# Nanobody mutants against an autophagy-related protein

## The target and its site

The target is a eukaryotic autophagy-related protein, and the sequence used here may be one domain of it. The binder is a nanobody, a single antibody domain that reaches its target mainly through three loops, CDR1, CDR2 and CDR3. Every structure and ranking on this page was computed, and none was measured in the laboratory.

Target sequence: MAKSSFKMEHTLERRQAEASHIREKYPDRIPVIVERAEKSGVPEIDKKKYLVPADLTVGQFVYVVRKRIKLGPEKAIFIFVKNILPPTASMMSVIYEEYKDEDGFLYMTYSGENTFGF

Starting nanobody: EVQLVESGGGVVQPGGSLRLSCVASRIIGDDNAFAWYRQTPGNQRDWLATIVGETSPSYADSVKGRFTVSRDNAKNTVYLQMNSLRPEDTALYYCRDSNNGYWGQGTLVTVSS

In silico complex, binder last:
């Protein structure tokens, strides 16, 4: 069973077609699915699907997610790719090529805890 | 939907400084990302720097320590402060709205003795 609600709501064929269309039409954008980790203790994000500019770092994208979930400046948030906390200085384009799903989306999970998967 | 106008380009001697401005046609939000690029004839546009909200800006290795990006949301403006300019910094400089993919028309910087 897929862990992602986006994967549960959409067939692989539809996800592949959408990601391919995005990459063809917007080659400098990264199609990203952002979802809340179970038991995370942080607010649910209002929008899961992002077209992320390739010229952002991971840390800059984390800032965008913080603003979308309206998290107070004193509260921590961690964003994971395949249960790994990517370096904040890494370019999103590099992370995409390394960790993109078979459907062409990059799946990221956010949590208020830095211990994912326990 | 967003129009971007760069200004501040000109001719400067090596070692000199320039500040480029990029004025956006609408209010800049905290989660808007803006980037600076430059282009020499016959080459692709090179990424220089990106800024979003209160995060530390990111820079290409070729300009770290010499260029600084900042923003003034009250004026809907993004700045590129260029110090210690070198002849290889000669290029057409573009501001980009990274979220929406819009480009400005560019402002020319020439570094020559």
């Amino acid at each position: 069973m897929a862990k992602s609600s986006f994967k549960m709501e959409h067939t692989l064929e539809r996800r592949q077609a959408e990601a391919s269309h995005i990459r063809e039409k917007y080659p400098d954008r990264i199609p990203v699915i952002v979802e809340r980790a179970e038991k995370s203790g942080v607010p649910e994000i209002d929008k899961k699907k992002y077209l992320v500019p390739a010229d952002l770092t991971v840390g800059q994208f984390v800032y965008v997610v913080r603003k979308r979930i309206k998290l107070g400046p004193e509260k921590a948030i961690f964003i994971f790719v395949k249960n790994i906390l990517p370096p904040t200085a890494s370019m999103m384009s590099v992370i995409y090529e390394e960790y993109k799903d078979e459907d062409g989306f990059l799946y990221m999970t956010y949590s208020g805890e830095n211990t994912f998967g326990f | 939907e967003v129009q971007l106008v760069e200004s501040g380009g000109g001719v400067v001697q090596p070692g000199g400084s320039l500040r480029l401005s990029c004025v956006a046609s609408r209010i800049i939000g905290d989660d808007n990302a803006f980037a600076w690029y430059r282009q020499t004839p016959g080459n692709q546009r090179d990424w220089l720097a990106t800024i979003v909200g209160e995060t530390s800006p990111s820079y290409a290795d070729s300009v770290k320590g010499r260029f600084t990006v900042s923003r003034d949301n009250a004026k809907n403006t993004v700045y590129l402060q260029m110090n210690s300019l070198r002849p290889e910094d000669t290029a057409l400089y573009y501001c980009r709205d990274s979220n929406n993919g819009y480009w400005g028309q560019g402002t020319l910087v020439t570094v020559s003795s």

Both chains are numbered sequentially from their first residue, so the nanobody numbers do not follow an antibody scheme. The site combines a helix, carrying the target's Gln60, Tyr63, Val64 and Lys67, with nearby strand and loop residues: Asp28, Arg29, Pro53, Asp55, Leu56, Thr57 and Met91. It therefore offers greasy and aromatic surface, charges of both signs and polar groups. The starting nanobody had no reliable modelled placement on the target, and it served as the first reference.

## CDR3 beside Arg29

The first mutant, S56N+R96Y+S98N, changed one CDR2 residue and two in CDR3. It was less likely to bind than the reference, by the model. None of the three positions had a dependable modelled contact before or after, so the structures do not explain the drop. The swaps removed a positive charge at 96 and put larger amides in place of two serines, but their effects cannot be told apart. The starting design remained the reference.

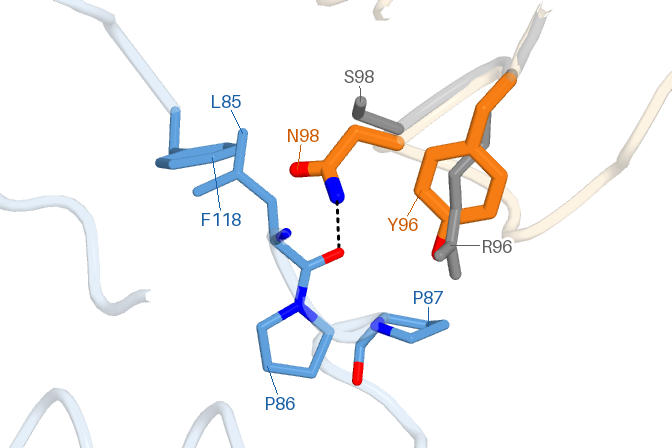
S98N and R96Y in close-up, with the target's Leu85, Pro86, Pro87 and Phe118 in blue, the old side chains in gray and the new ones in orange. Only one of the repeated predictions is pictured each time, with dashes for its possible hydrogen bonds; the description keeps to bonds found in a majority of the models.

N99S was a single swap in CDR3, replacing an amide side chain with a small hydroxyl one. By the model, this mutant was more likely to bind, and it became the reference. Asn99 had no reliable placement, whereas the backbone of Ser99 formed a hydrogen bond with the target's Arg29. Because the backbone makes that bond, the side chain's part must be indirect. The smaller residue may simply have let the loop come close.

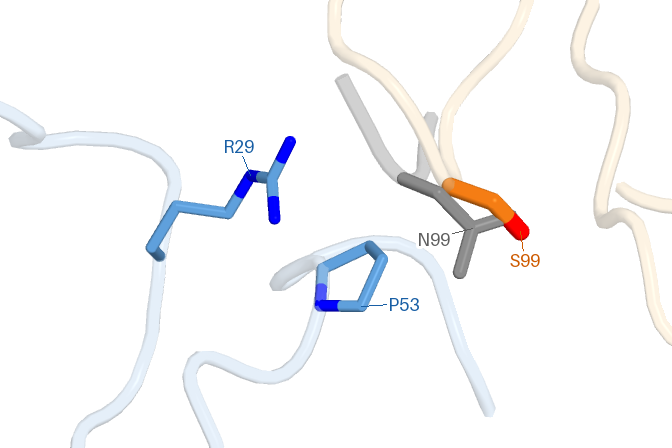
N99S in close-up, with the target's Arg29 and Pro53.

S56P+S99T paired a CDR2 swap with a second change at position 99. The model rated the mutant more likely to bind than the reference, and both swaps were carried forward. The listed contacts hardly moved: residue 56 lightly touched the target's Gln60 as serine and as proline, and the backbone of residue 99 kept its hydrogen bond with Arg29. Proline does stiffen a chain, which may have helped CDR2 hold its shape, but the contacts do not show this, nor do they divide the credit.

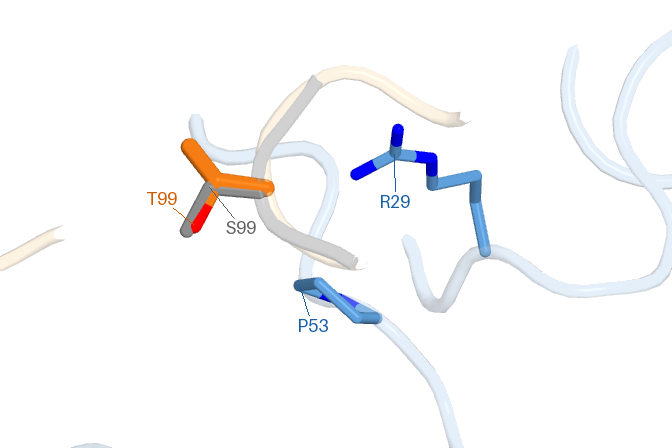
S99T in close-up, with the target's Arg29 and Pro53.

G53M+R96K+G101W put a greasy side chain into CDR2, exchanged one positive residue for another in CDR3, and placed a large aromatic ring near the end of that loop. The mutant was about as likely to bind as the reference, by the model, so the reference did not change. Met53 lay against the target's Tyr63 and Lys67, where Gly53 had only grazed Tyr63. Lys96 kept the salt bridge that Arg96 had made with Asp28 and added one with Asp55. Trp101 covered Asp28, Arg29 and Pro53 and hydrogen-bonded to Asp28, and the binder's Glu54 gained a hydrogen bond to Tyr63.

Against those gains, the binder's Asp30 lost its hydrogen bond to Tyr63, its packing there and its salt bridge with Lys67. These losses may have offset the new contacts, which would make the level result a trade.

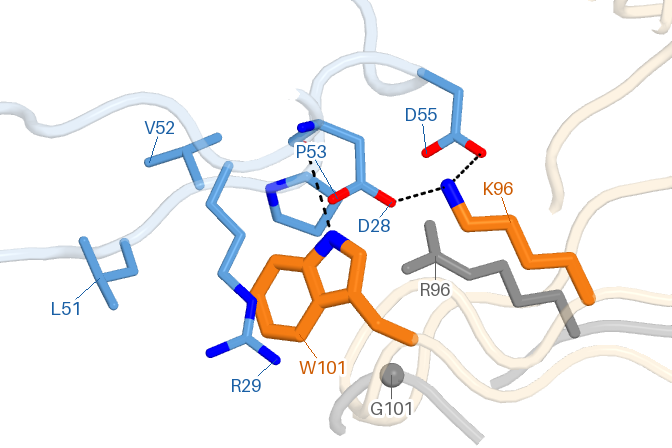
G101W and R96K in close-up, with the target's Asp28, Arg29, Leu51, Val52, Pro53 and Asp55.

## CDR2 and CDR1 along the helix

V52I+T55V changed two CDR2 residues that face the target's helix. This mutant was more likely to bind, by the model, and became the reference. Val52 had rested on Gln60 alone, while Ile52 covered both Gln60 and Tyr63. Position 55 likewise went from Tyr63 only to both residues. The gain came even though Asp30 lost its contacts with Tyr63 and Lys67, as it had in the previous mutant. Extra greasy surface against the helix probably suited this spot, though the two swaps were not tested apart.

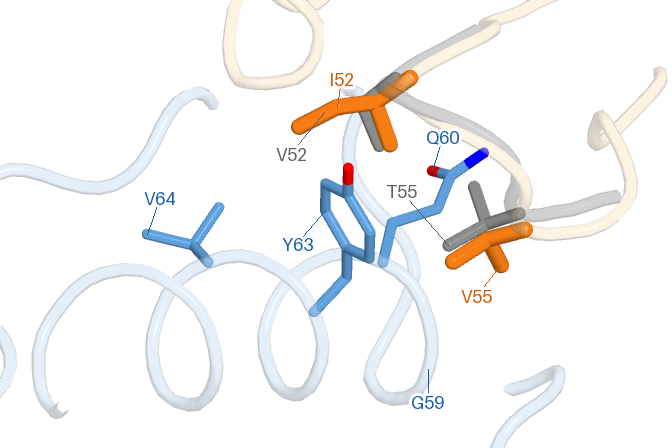
V52I and T55V in close-up, with the target's Gly59, Gln60, Tyr63 and Val64.

D31E+A33V+T99N lengthened an acidic side chain and enlarged a small greasy one in CDR1, and returned position 99 to its original asparagine. The mutant was far less likely to bind than the reference, by the model, and none of its swaps was kept. Asp31 had only grazed Tyr63, and Glu31 had no lasting contact. Val33 pressed on the target's Leu56 more fully than Ala33 had, and the backbone bond from residue 99 to Arg29 survived. Such small changes do not account for so large a fall, and no single swap can be blamed.

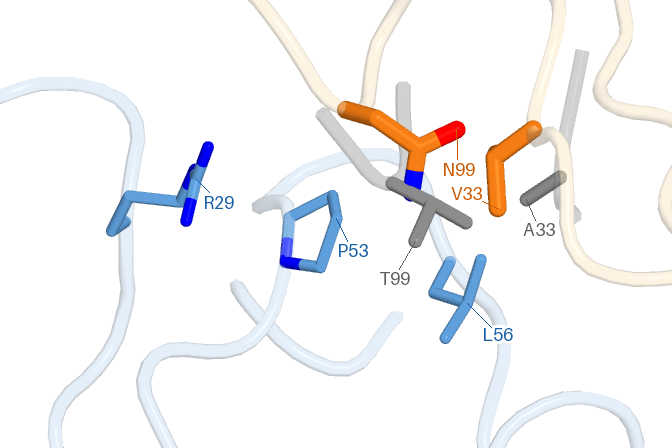
T99N and A33V in close-up, with the target's Arg29, Pro53 and Leu56.

N32I+F34M+S58G changed two CDR1 residues and one in CDR2. By the model, the mutant was more likely to bind than the reference, and all three swaps were adopted. Neither CDR1 position had a stable target contact before or after. Ser58 gave up a hydrogen bond to Gln60, and Gly58 only skimmed Thr57 and Gln60. Meanwhile the unchanged Asp30 regained a backbone hydrogen bond to Tyr63 and a salt bridge with Lys67. The return of that charge pairing may have outweighed the lost bond, but the contacts do not say which swap brought it back.

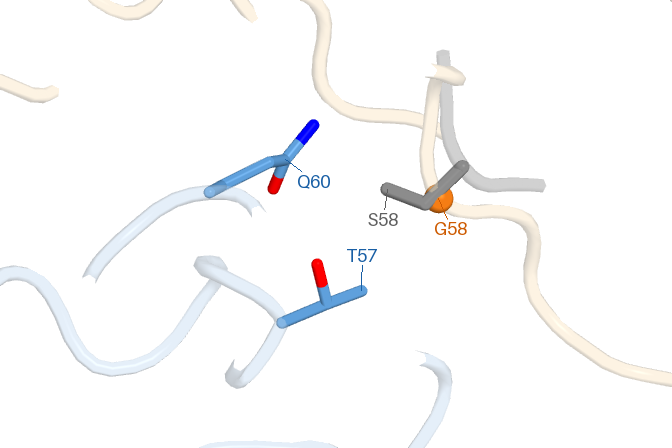
S58G in close-up, with the target's Thr57 and Gln60.

## Position 98 and its neighbours

S98K was a lone swap in CDR3, trading a small polar side chain for a long, positively charged one. It left the mutant far less likely to bind, by the model, and the reference stood. Ser98 had made a backbone hydrogen bond to the target's Arg29 and another hydrogen bond to Asp55. With Lys98 the model found no reliable placement at all. Lysine's length and its positive charge near Arg29 are the likely problems, even with the acidic Asp55 close by.

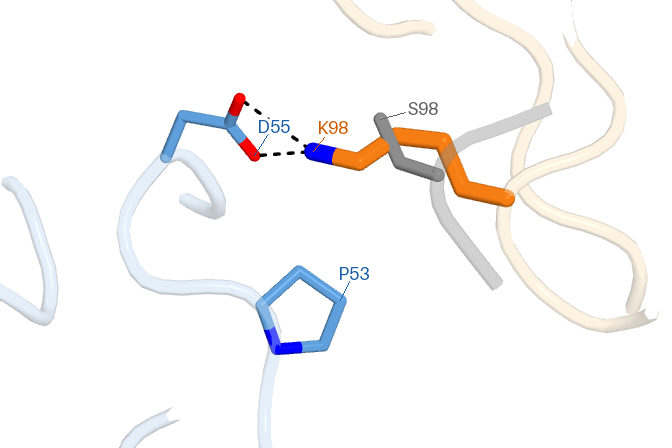
S98K in close-up, with the target's Pro53 and Asp55.

D30W+T50Y+S98L introduced two large aromatic residues, in CDR1 and CDR2, and a greasy one in CDR3. This mutant too was far less likely to bind than the reference, by the model, and it was dropped. All three positions had been in use: Asp30 at Tyr63 and Lys67, Thr50 at Asp55 and Gln60, and Ser98 at Arg29 and Asp55. No dependable contact remained at any of them. Bulky side chains probably fit poorly where small or charged ones had made polar contacts, but the swaps cannot be ranked against each other.

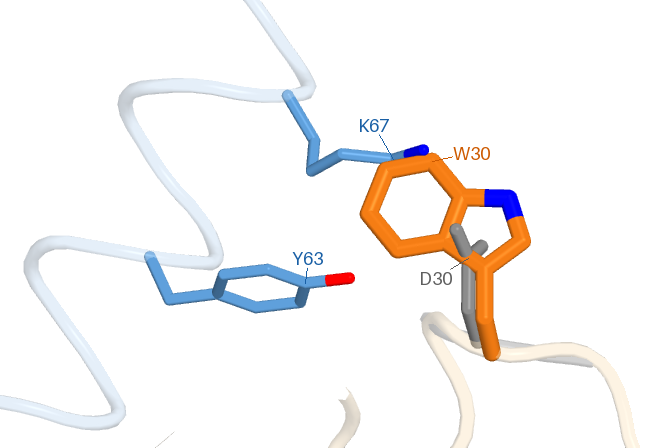
D30W in close-up, with the target's Tyr63 and Lys67.

R96K+N100D kept the positive charge at position 96 and added a negative one at position 100. The mutant was no more and no less likely to bind than the reference, by the model, so the reference was retained. Lys96 held the same salt bridge with Asp28 that Arg96 had made, which fits the shared charge. Asp100 brushed Arg29 as lightly as Asn100 had, with no salt bridge modelled between them.

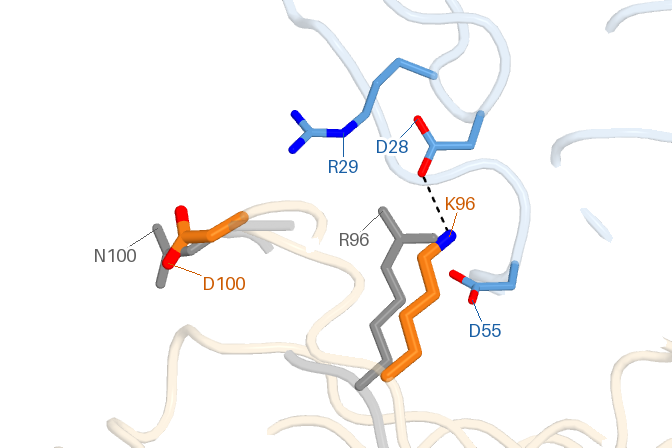
R96K and N100D in close-up, with the target's Asp28, Arg29 and Asp55.

## The helix face and the CDR3 contacts

M34F+I52V returned one CDR1 and one CDR2 position to their starting residues. The mutant was less likely to bind, by the model, and neither swap was kept. Residue 34 had no steady contact with the target in either form, and Val52 still lay on Gln60 and Tyr63, as Ile52 had. The contact list therefore leaves the result open. Valine does offer less greasy surface than isoleucine, which may have contributed.

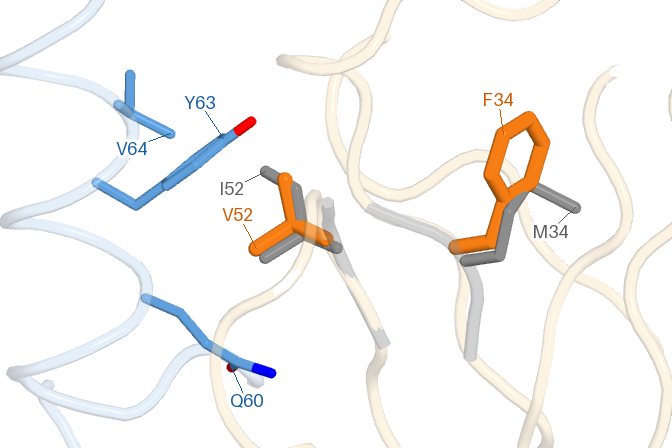
I52V and M34F in close-up, with the target's Gln60, Tyr63 and Val64.

S98Q went back to position 98 on its own, this time with a longer side chain that is polar but uncharged. By the model, the mutant was far less likely to bind than the reference, which stayed in place. Gln98 kept the backbone hydrogen bond to Arg29 and lay against Pro53, but the hydrogen bond to Asp55 was gone. Two neighbours also lost contacts: Thr50 its side-chain hydrogen bond to the backbone of Asp55, and Thr99 its backbone hydrogen bond to Arg29. The extra length probably disturbed a close fit.

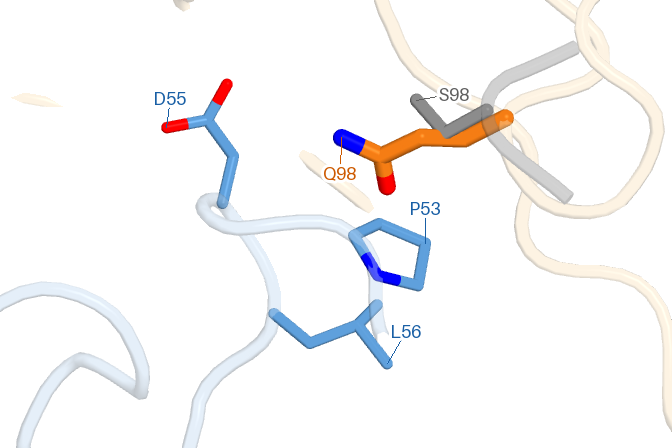
S98Q in close-up, with the target's Pro53, Asp55 and Leu56.

I52D+N100E placed an acidic residue in CDR2 and another in CDR3. The model made this mutant far less likely to bind, and the reference held. Ile52 had covered Gln60 and Tyr63, and Asn100 had barely met Arg29. Neither replacement had a reliable placement. A charged side chain is a poor substitute for a greasy one against an aromatic ring, so Asp52 is a plausible culprit, though the pair was not separated.

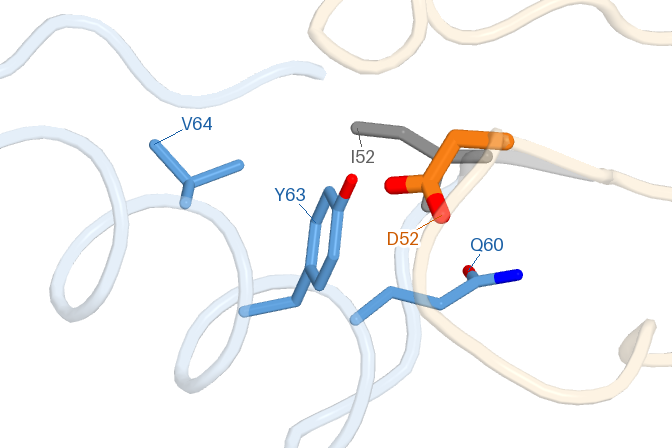
I52D in close-up, with the target's Gln60, Tyr63 and Val64.

T50L+V55Y altered two CDR2 residues, one losing its hydroxyl group and the other gaining a large aromatic ring. Once again the mutant was far less likely to bind than the reference, by the model, and both swaps were set aside. Thr50 had used its side chain to hydrogen-bond to the backbone of Asp55 and its own backbone to bond to Gln60, while packing against both. Val55 had covered Gln60 and Tyr63. All of this was lost along with a dependable placement. Leucine cannot make the side-chain hydrogen bond, and tyrosine is much larger than valine, so either swap could have done harm.

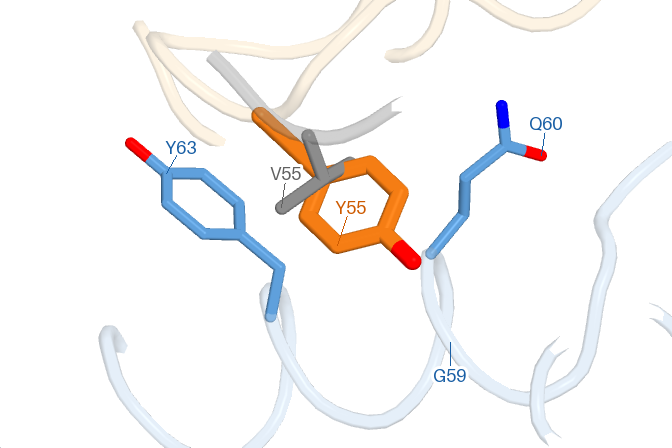
V55Y in close-up, with the target's Gly59, Gln60 and Tyr63.

## Asp30 and the centre of the site

D30F was a single CDR1 swap from an acidic side chain to an aromatic one. The mutant was less likely to bind than the reference, by the model, and Asp30 was kept. Asp30 had paired its charge with Lys67 and made a backbone hydrogen bond to Tyr63, while Phe30 merely grazed Tyr63. Phenylalanine has no charge to offer a lysine, which probably explains much of the loss.

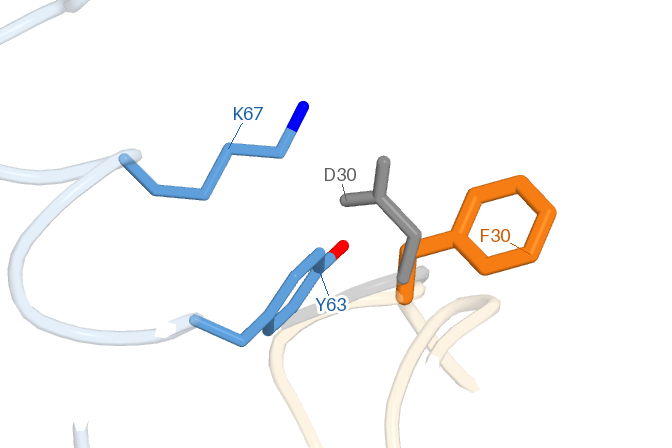
D30F in close-up, with the target's Tyr63 and Lys67.

I52R+R96G moved a positive charge into CDR2 and took one away from CDR3. It was far less likely to bind, by the model, and the reference was unchanged. The swaps gave up Ile52's cover over Gln60 and Tyr63 and Arg96's salt bridge with Asp28, and the model placed neither new residue reliably. Glycine has no side chain to pair with Asp28, and arginine is long and charged where isoleucine had been greasy. Both changes may have counted.

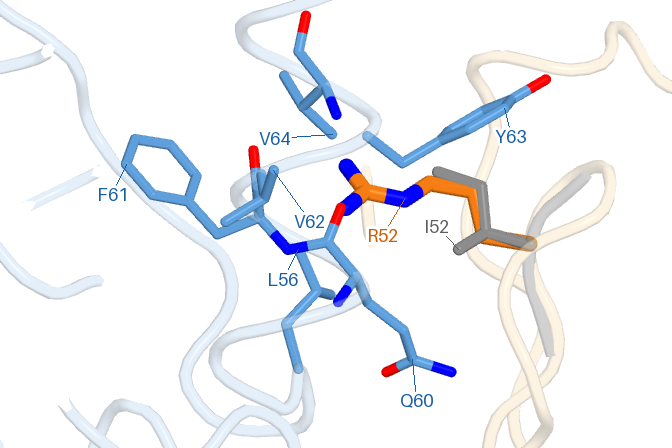
I52R in close-up, with the target's Leu56, Gln60, Phe61, Val62, Tyr63 and Val64.

A33E+G53Y enlarged two small residues, one in CDR1 and one in CDR2. This mutant was far less likely to bind than the reference, by the model, and was not adopted. Ala33 had lightly touched Leu56, and Gly53 had done the same at Tyr63. Neither new residue had a reliable placement. An acidic side chain suits greasy Leu56 poorly, which may be part of the reason, but the share of each swap is unknown.

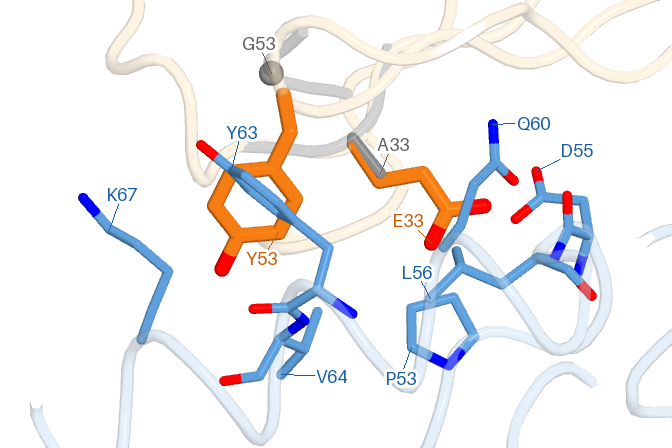
G53Y and A33E in close-up, with the target's Pro53, Asp55, Leu56, Gln60, Tyr63, Val64 and Lys67.

## The best design

The best design overall was the N32I+F34M+S58G mutant, which also carried V52I, T55V, S56P and threonine at position 99. It was far more likely to bind than the starting nanobody, by the model, and its predicted interface was held with moderate confidence.

Final nanobody: EVQLVESGGGVVQPGGSLRLSCVASRIIGDDIAMAWYRQTPGNQRDWLATIIGEVPPGYADSVKGRFTVSRDNAKNTVYLQMNSLRPEDTALYYCRDSTNGYWGQGTLVTVSS

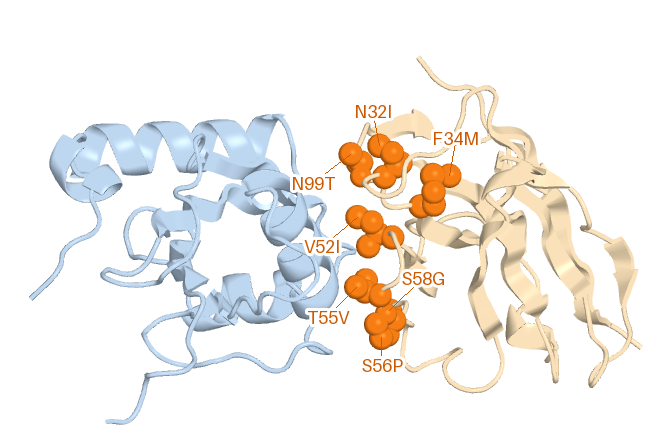
The whole final complex, with the target in pale blue, the binder in pale orange and the side chains that differ from the start as orange spheres.

## What this target wants from a binder

The predictions favor a binder that sets compact greasy side chains against the helix and surrounds them with well-placed polar and charged groups. In CDR2, Ile52 and Val55 cover Gln60 and Tyr63. Acidic or basic residues at 52, and tyrosine at 55, appeared only in mutants that fared far worse, though always beside another swap. Thr50 is best left alone, since it bonds to both Asp55 and Gln60, and its replacements by tyrosine and leucine also came in failing combinations.

In CDR3, the clearest lesson is to keep Ser98. Lysine and glutamine each caused a large predicted loss on their own, and asparagine and leucine belonged to losing groups. Position 99 favors a small hydroxyl residue: serine helped alone, and threonine did well alongside S56P. Position 96 wants a positive charge facing Asp28, with arginine and lysine looking interchangeable in the mixed mutants that tried them.

In CDR1, an acidic Asp30 suits Lys67, and phenylalanine alone was worse there. That contact is helpful rather than essential, because V52I+T55V gained without it. Enlarging Ala33 is a risk, though never tested alone. Tyr37 and Trp47, in the framework, also lie against Asp55, with Trp47 reaching Met91 as well; neither was varied, so their importance remains open.

More contacts did not always mean a better prediction, as G53M+R96K+G101W showed. The predictions favor protecting the contacts already in place before adding bulk.